Student: What surface does the binder cover on our target, a DUF4174 domain-containing protein from Cytophagales?

The target sequence is: MEIPAPPLLDQYQWKNRLLLLYAPDEEDESYRNQSRELQKQERGLQQRDLLTFHIFGDKIVLPDGKILGQTDARDLRQHYVIPPKETAILLIGKDGGEKLRSRDLLTTERLFQTIDAMPMRRQEMREQE

The starting nanobody is: QVQLQESGGGSVQAGGSLRLSCVASGSISLKVLMDWYRQAPGKQRELVAGILNDDRARYGDFVKGRFTISRDNAKNTVYLQMDSLKPEDTAVYYCAALVMSPTGLLQRYWGHGTQVTVSS

In silico complex, binder last:
């Protein structure tokens, strides 16, 4: 059975790659480590059209700063089959498909290698030259 | 870089009032949450109040309606109105900001703190 993507993500399709960063709350140690790792490479994230969503047990923080409530956070966890209280990061491609999932620290090096190997990203890099 | 500067601390007798201010400056793209925390000597830092960019507020349980958080977006300033102060409110009060980067990353910044002393 196909479960449609949540409407809140539709506006980004074919425009951005999405990082869905899941944690129980913003004080979670694994979440803070992952966030710190990503912060090392803000410019590299921008170059790859990446936007980050923060999904906590009680809320979602959208990349534009809007906050959605507990029901939306639960629904998004159910959609991507993320266990309660798990810290994880998901990479969603511009086509809306899940490309990578990790419960362990995802280095920016591995993240960029994954993205840069994709045909759409290779086309983008050629067009930017 | 975001800098936060608290002001308005000082000494007051029990039952009195103080108004704290926190001015944010620097490379600010979007603030998501502004918080006030406090830390008394020998105690852990604790949340006093927070305000979201859509003006929803939250308070620590000990506040019991005595404090009010508010903000003035034109001045990049968050206020903490503290009424009915008690000696147990004596602490260093810190402003904190959770700031969003252009790619949606969140980073927390801290001010240097302002001392509040409530004498009996």
């Amino acid at each position: 059975m196909e479960i449609p993507a949540p409407p809140l993500l539709d506006q980004y399709q074919w425009k951005n790659r999405l990082l869905l960063l899941y944690a129980p709350d913003e004080e979670d140690e694994s979440y803070r480590n992952q966030s710190r790792e990503l912060q090392k490479q803000e410019r590299g994230l921008q170059q790859r059209d990446l936007l980050t969503f923060h999904i906590f047990g009680d809320k979602i923080v959208l990349p534009d700063g809007k906050i959605l409530g507990q029901t939306d956070a639960r629904d998004l966890r159910q959609h991507y089959v993320i266990p309660p209280k798990e810290t994880a990061i998901l990479l969603i491609g511009k086509d809306g498909g899940e490309k990578l999932r990790s419960r362990d620290l995802l280095t920016t090096e591995r993240l960029f290698q994954t993205i840069d190997a994709m045909p759409m990203r290779r086309q983008e890099m050629r067009e930017q030259e | 870089q975001v800098q936060l500067q608290e002001s308005g601390g000082g000494s007051v007798q029990a039952g009195g009032s103080l108004r704290l201010s926190c001015v944010a400056s620097g490379s600010i793209s979007l603030k998501v949450l502004m918080d006030w925390y406090r830390q008394a000597p020998g105690k852990q830092r604790e949340l006093v109040a927070g305000i979201l960019n859509d003006d929803r507020a939250r308070y620590g349980d000990f506040v019991k309606g005595r404090f009010t958080i508010s903000r003035d977006n034109a001045k990049n300033t968050v206020y903490l109105q503290m009424d009915s102060l008690k000696p147990e409110d004596t602490a260093v009060y810190y402003c904190a900001a959770l700031v969003m980067s252009p790619t949606g990353l969140l980073q927390r910044y801290w001010g240097h703190g302002t001392q509040v002393t409530v004498s009996s």

Tutor: It covers a helical face, the neighbouring strands and loops bearing acidic residues, mostly with its CDR3 loop. Numbering runs sequentially along each chain, without an antibody scheme. Every structure and every shift in binding here comes from computation, not measurement.

Student: If we make Gln107Arg in the binder's CDR3, do we lose affinity?

Tutor: No, predicted affinity is kept. Glutamine rests against target Gln39, while arginine only grazes it and finds no acidic partner. The starting design remains our baseline, the best so far, on which each candidate is built.

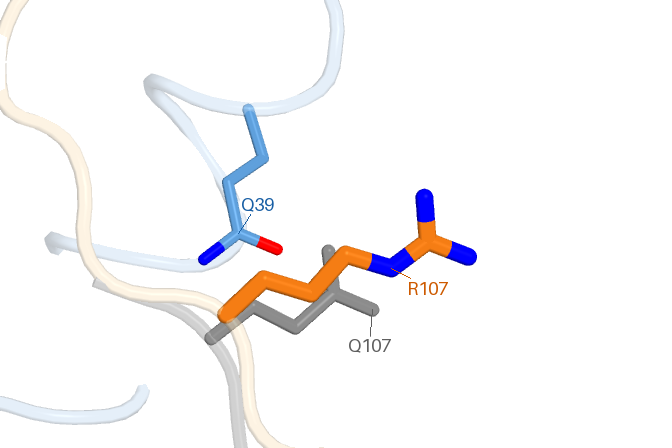
Gln107Arg beside target Gln39, with the old side chain gray, the new one orange and target residues blue. Here and below, any dashes link polar atoms that lie close in one sampled model; the text follows the consensus of the predictions, so the two can differ.

Student: Would Arg56Phe + Pro102Leu + Leu106Ile strengthen how the binder grips the target?

Tutor: No, the predicted grip weakens. In CDR2, Arg56 brushes target Ile67, whereas phenylalanine finds no lasting contact. In CDR3, Leu102 turns proline's faint contacts into packing against target Gln46 and a backbone hydrogen bond to target Glu42, and Ile106 keeps leucine's partners. These contacts don't readily explain the loss, and the baseline stays.

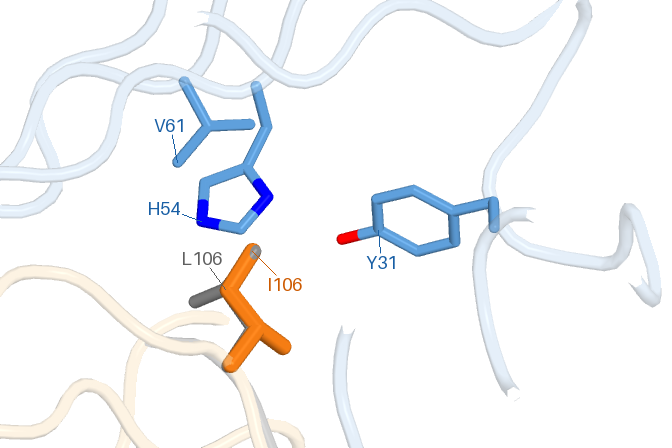
Leu106Ile with target Tyr31, His54 and Val61.

Student: Does the Arg108Lys variant lose affinity for the target?

Tutor: No, computed affinity is preserved. This CDR3 arginine forms a salt bridge with target Glu27; lysine reaches both that residue and target Glu26, and binder Val32 picks up target Ile67. Either positive side chain seems adequate, and Arg108 stays.

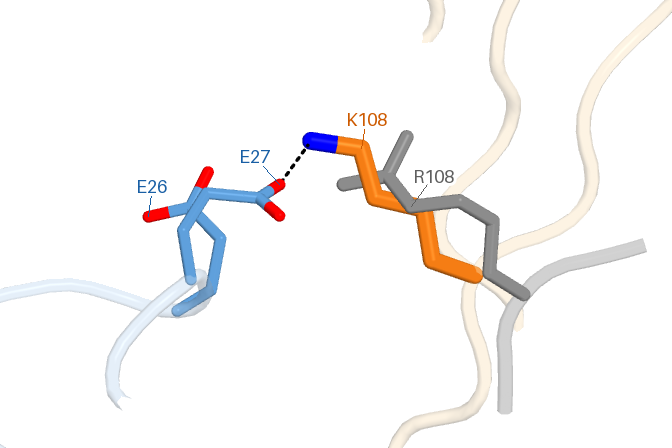
Arg108Lys with target Glu26 and Glu27.

Student: If we make Leu33Lys in CDR1, do we lose affinity?

Tutor: No, we are predicted to gain it. Leucine has no steady partner on the target, while lysine forms a salt bridge with target Glu26. The gain probably comes from putting an idle position to work against an acidic loop. This candidate becomes the baseline.

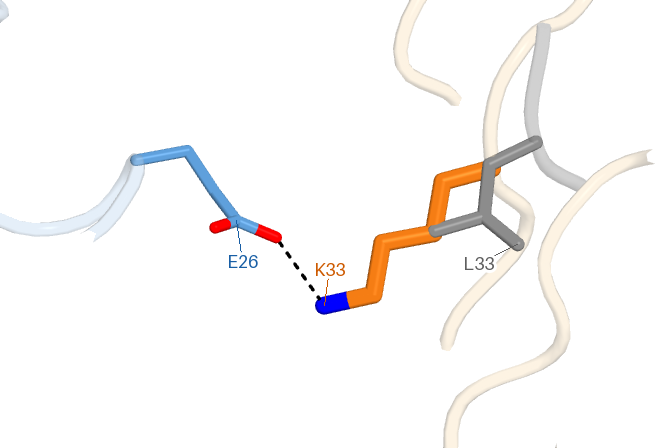
Leu33Lys with target Glu26.

Student: Would Pro102Arg tighten the grip?

Tutor: No, modelled binding stays roughly where it was. Proline only skims target Glu42, Gln46 and Leu51, and arginine does the same. A nearby glutamate does not guarantee a salt bridge. We keep Pro102.

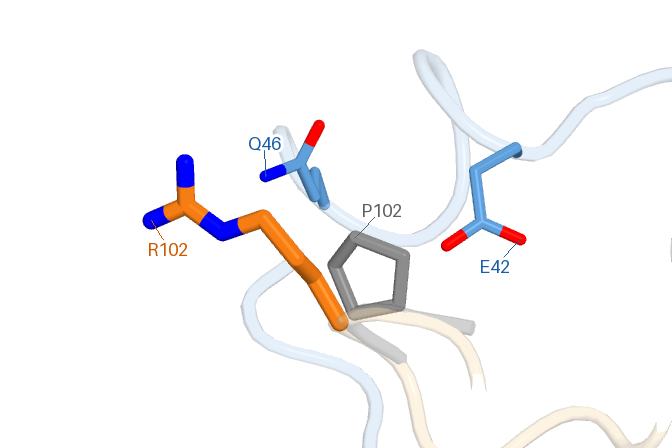
Pro102Arg with target Glu42 and Gln46.

Student: Does the Leu30Ile + Thr103Ala + Leu106Ile variant lose affinity?

Tutor: No, predicted affinity is preserved. In CDR3, alanine gives up threonine's side-chain hydrogen bond to target Glu42 and its packing against target Glu42 and Gln46, but keeps the backbone bonds to target Glu42 and Thr52. Meanwhile, Ile30 in CDR1 settles against target Asp64, and Ile106 adds target Val61. Gains may offset losses, or the backbone may matter most at position 103. The baseline is unchanged.

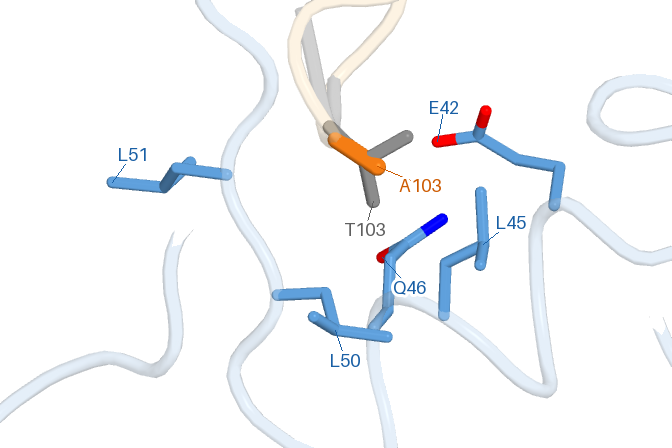
Thr103Ala with target Glu42, Leu45, Gln46, Leu50 and Leu51.

Student: If we make Gly104Pro + Leu105Thr + Leu106Ile, all in CDR3, do we lose affinity?

Tutor: Yes, predicted affinity falls sharply, and the binder cannot be placed reliably. In the baseline, which we keep, the Gly104 backbone hydrogen-bonds to target His54, and Leu105 lies against target Leu38, Gln39, Leu45 and Thr52. Proline restricts the backbone and lacks an amide hydrogen, while threonine offers less hydrophobic surface than leucine. Either could hurt, but their effects aren't separated.

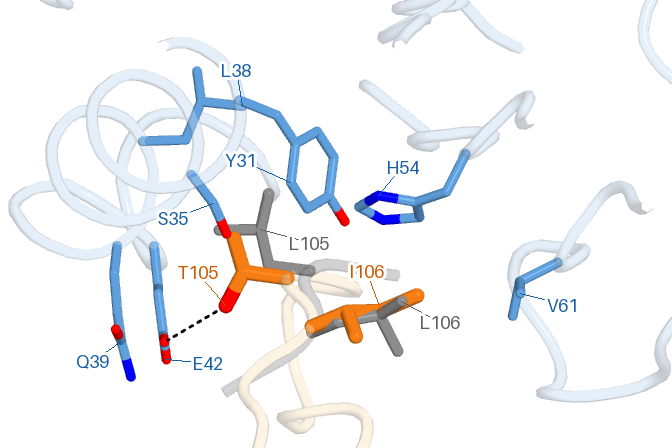
Leu105Thr + Leu106Ile with target residues including Leu38, Gln39, His54 and Val61.

Student: With Lys33 now present, would Arg108Lys strengthen the grip?

Tutor: No, computed binding stays about level. Lysine keeps arginine's salt bridge to target Glu27, and binder Val32 shifts from target Val61 to Ile67. This time Lys108 makes no bridge to target Glu26, perhaps because Lys33 already engages it. Arg108 stays again.

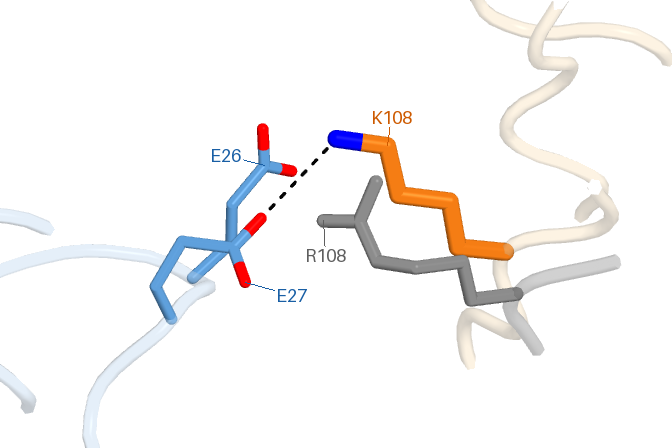
Arg108Lys with target Glu26 and Glu27.

Student: Does the Leu30Ile + Met100Gln + Gln107Arg variant lose affinity for the target?

Tutor: No, it gains predicted affinity. In CDR3, Met100 simply leans on target Leu62, Pro63 and Gly65. Glutamine keeps the proline contact and hydrogen-bonds to the backbone of the other two. Ile30 sits more firmly than leucine against target Asp64 and Gly65, Arg107 retains target Gln39, and binder Leu106 gains target Phe56.

An amide suits exposed backbone in a turn, so Gln100 is a plausible cause, though no candidate isolates it. All three substitutions enter the baseline.

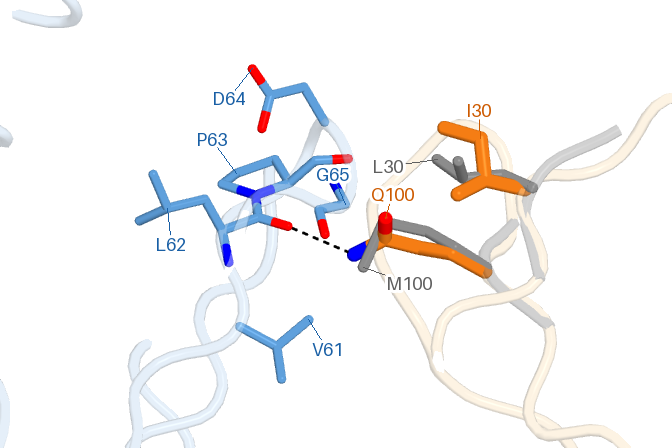
Met100Gln + Leu30Ile with target Val61, Leu62, Pro63, Asp64 and Gly65.

Student: If we make Arg56Trp + Leu106Ser + Arg108His, do we lose affinity?

Tutor: Yes, computed affinity drops steeply, leaving no trustworthy bound arrangement. Arg56 makes only glancing contacts, but Leu106 covers target His54, Phe56 and Val61, and Arg108 pairs with target Glu27. Small, polar serine probably cannot cover that patch, and mostly neutral histidine is a poor salt-bridge partner. Tryptophan's bulk may also contribute. None is carried forward.

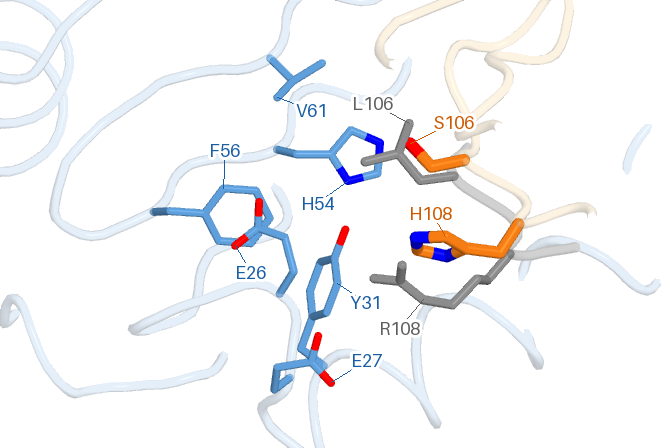
Leu106Ser + Arg108His with target residues including Glu27, His54, Phe56 and Val61.

Student: Would Arg58Tyr + Thr103Ile + Gly104Leu strengthen the binder's hold?

Tutor: No, the predicted hold is far weaker, with no dependable structure to inspect. Arg58 in CDR2 hardly reaches target Asp58, whereas Thr103 and Gly104 bond through their backbones to target Thr52 and His54, respectively. Such a close approach may leave little room for larger side chains, particularly in place of glycine. The baseline stands.

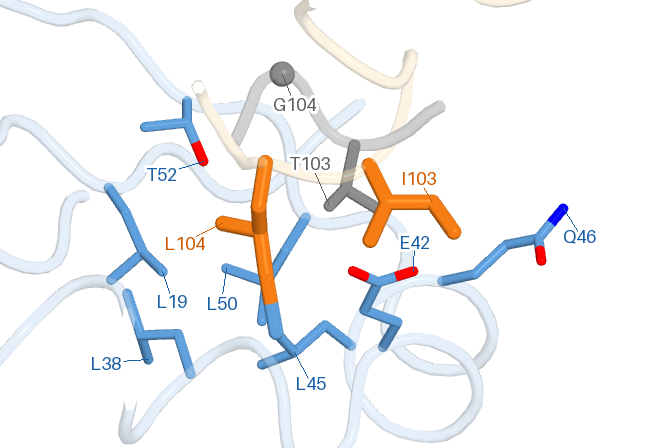
Thr103Ile + Gly104Leu with target residues including Leu38, Glu42, Leu45 and Thr52.

Student: Does the Thr103Asn + Gly104Phe + Leu105Asn variant lose affinity?

Tutor: Yes, much of the predicted affinity is lost, and the binder's placement is uncertain. The original residues fit against the target's helix and adjoining strand. Phenylalanine may crowd that fit, and Asn105 would bring a polar amide to target Leu38 and Leu45. We keep the baseline. Each candidate so far that replaces Gly104 fares very poorly, though always with other substitutions alongside.

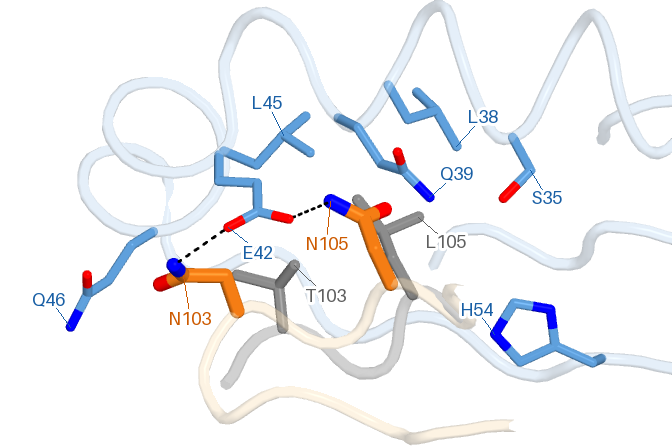
Thr103Asn + Leu105Asn with target residues including Leu38, Gln39, Glu42 and Leu45.

Student: If we make Leu52Trp in CDR2, do we lose affinity?

Tutor: No, the prediction is a gain. Leucine touches target Lys59 and Ile67; tryptophan keeps both and extends to target Glu26, Phe56 and Val61. Its broad ring probably covers this largely hydrophobic patch more fully.

There are apparent costs: binder Gly104 loses its bond to target His54, binder Leu106 leaves target Val61, and binder Arg56 comes against the like-charged target Lys59. Even so, Trp52 joins the baseline.

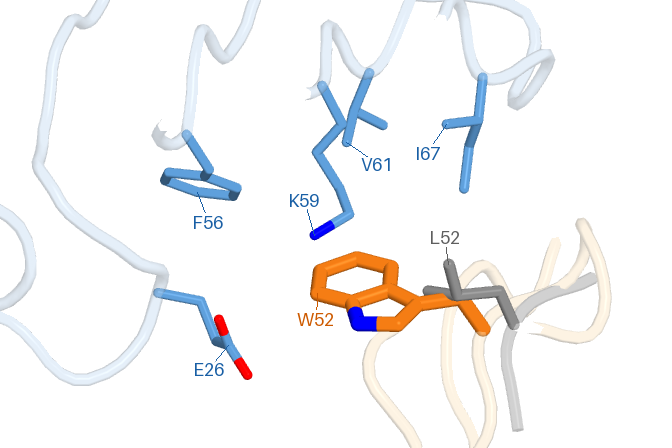
Leu52Trp with target Glu26, Phe56, Lys59, Val61 and Ile67.

Student: Would Thr103Val strengthen the grip?

Tutor: No, expected binding is about the same. Valine loses the hydrogen bonds to target Glu42 but, being shaped like threonine, still fits against target Glu42, Leu45 and Gln46 and keeps the backbone pairing with target Thr52. As with alanine, the hydroxyl looks dispensable. Thr103 stays.

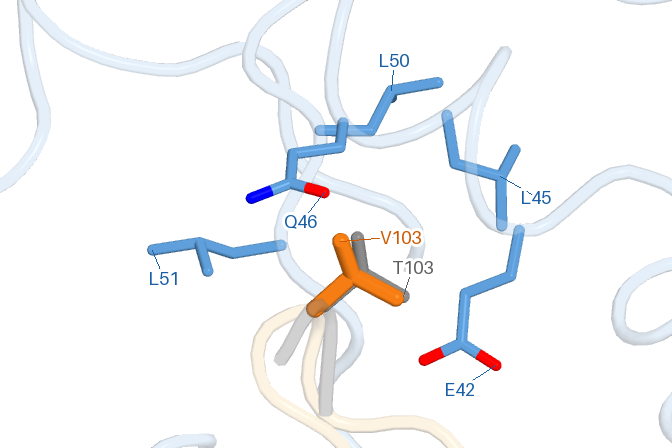
Thr103Val with target Glu42, Leu45, Gln46, Leu50 and Leu51.

Student: Does the Ser101Asn variant, in CDR3, lose affinity?

Tutor: No, modelled affinity is preserved. Both side chains hydrogen-bond to target Glu42. Asparagine adds some packing there, while binder Arg107 loses contact with target Gln39. Either small donor seems to serve, and we keep serine.

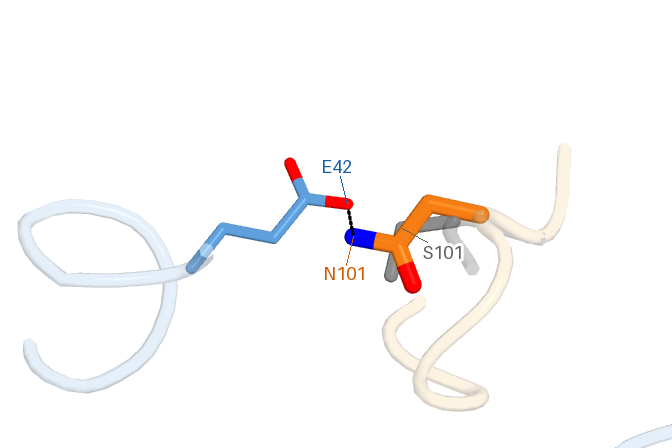
Ser101Asn with target Glu42.

Student: If we make Asn53Ser in CDR2, do we lose affinity?

Tutor: No, predicted affinity holds. Asparagine hydrogen-bonds to the backbone of target Gly65 and rests on target Ile67, while the shorter serine scarcely reaches either. Those contacts apparently add little overall. The baseline keeps Asn53.

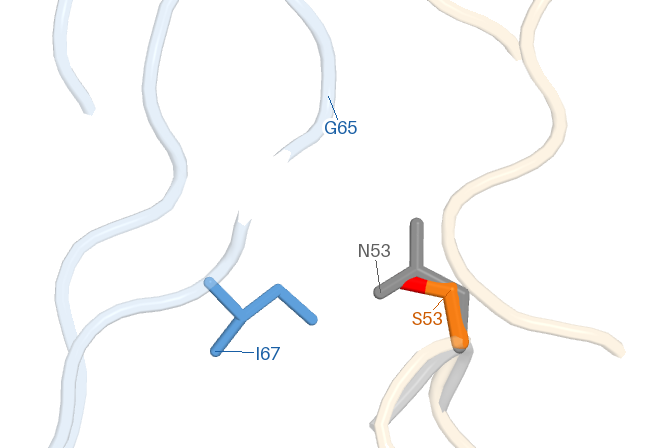
Asn53Ser with target Gly65 and Ile67.

Student: Which design comes out best overall?

Tutor: The one carrying Leu30Ile + Leu33Lys + Leu52Trp + Met100Gln + Gln107Arg. It is predicted to bind far better than the start, with a confidently modelled interface.

Its sequence is: QVQLQESGGGSVQAGGSLRLSCVASGSISIKVKMDWYRQAPGKQRELVAGIWNDDRARYGDFVKGRFTISRDNAKNTVYLQMDSLKPEDTAVYYCAALVQSPTGLLRRYWGHGTQVTVSS

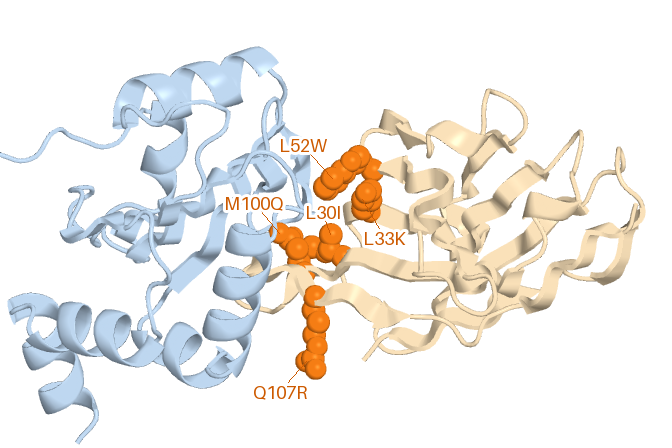
The whole final complex, with the target pale blue, the binder pale orange and side chains that differ from the start as orange spheres.

Student: So what does this target want from a binder?

Tutor: The predictions favor a CDR3 that pairs its backbone with target Thr52 at binder position 103, keeps Gly104, and presents hydrophobic side chains at 105, against target Leu38 and Leu45, and at 106, against target His54 and Phe56. A small donor at binder 101 suits target Glu42.

Around that core, they favor positive residues at binder 33 and 108 for target Glu26 and Glu27, a large aromatic at binder 52 over target Phe56, Val61 and Ile67, and probably an amide at binder 100 for the backbone of target Leu62 and Gly65. Lys33 and Trp52 have the clearest support, since each improves predicted binding as a single substitution.

Arginine alone at binder 102 or 107, where it forms no salt bridge, brings no predicted benefit. Above all, the predictions disfavor combinations that put bulk or proline at 104, or polar side chains at 105 or 106.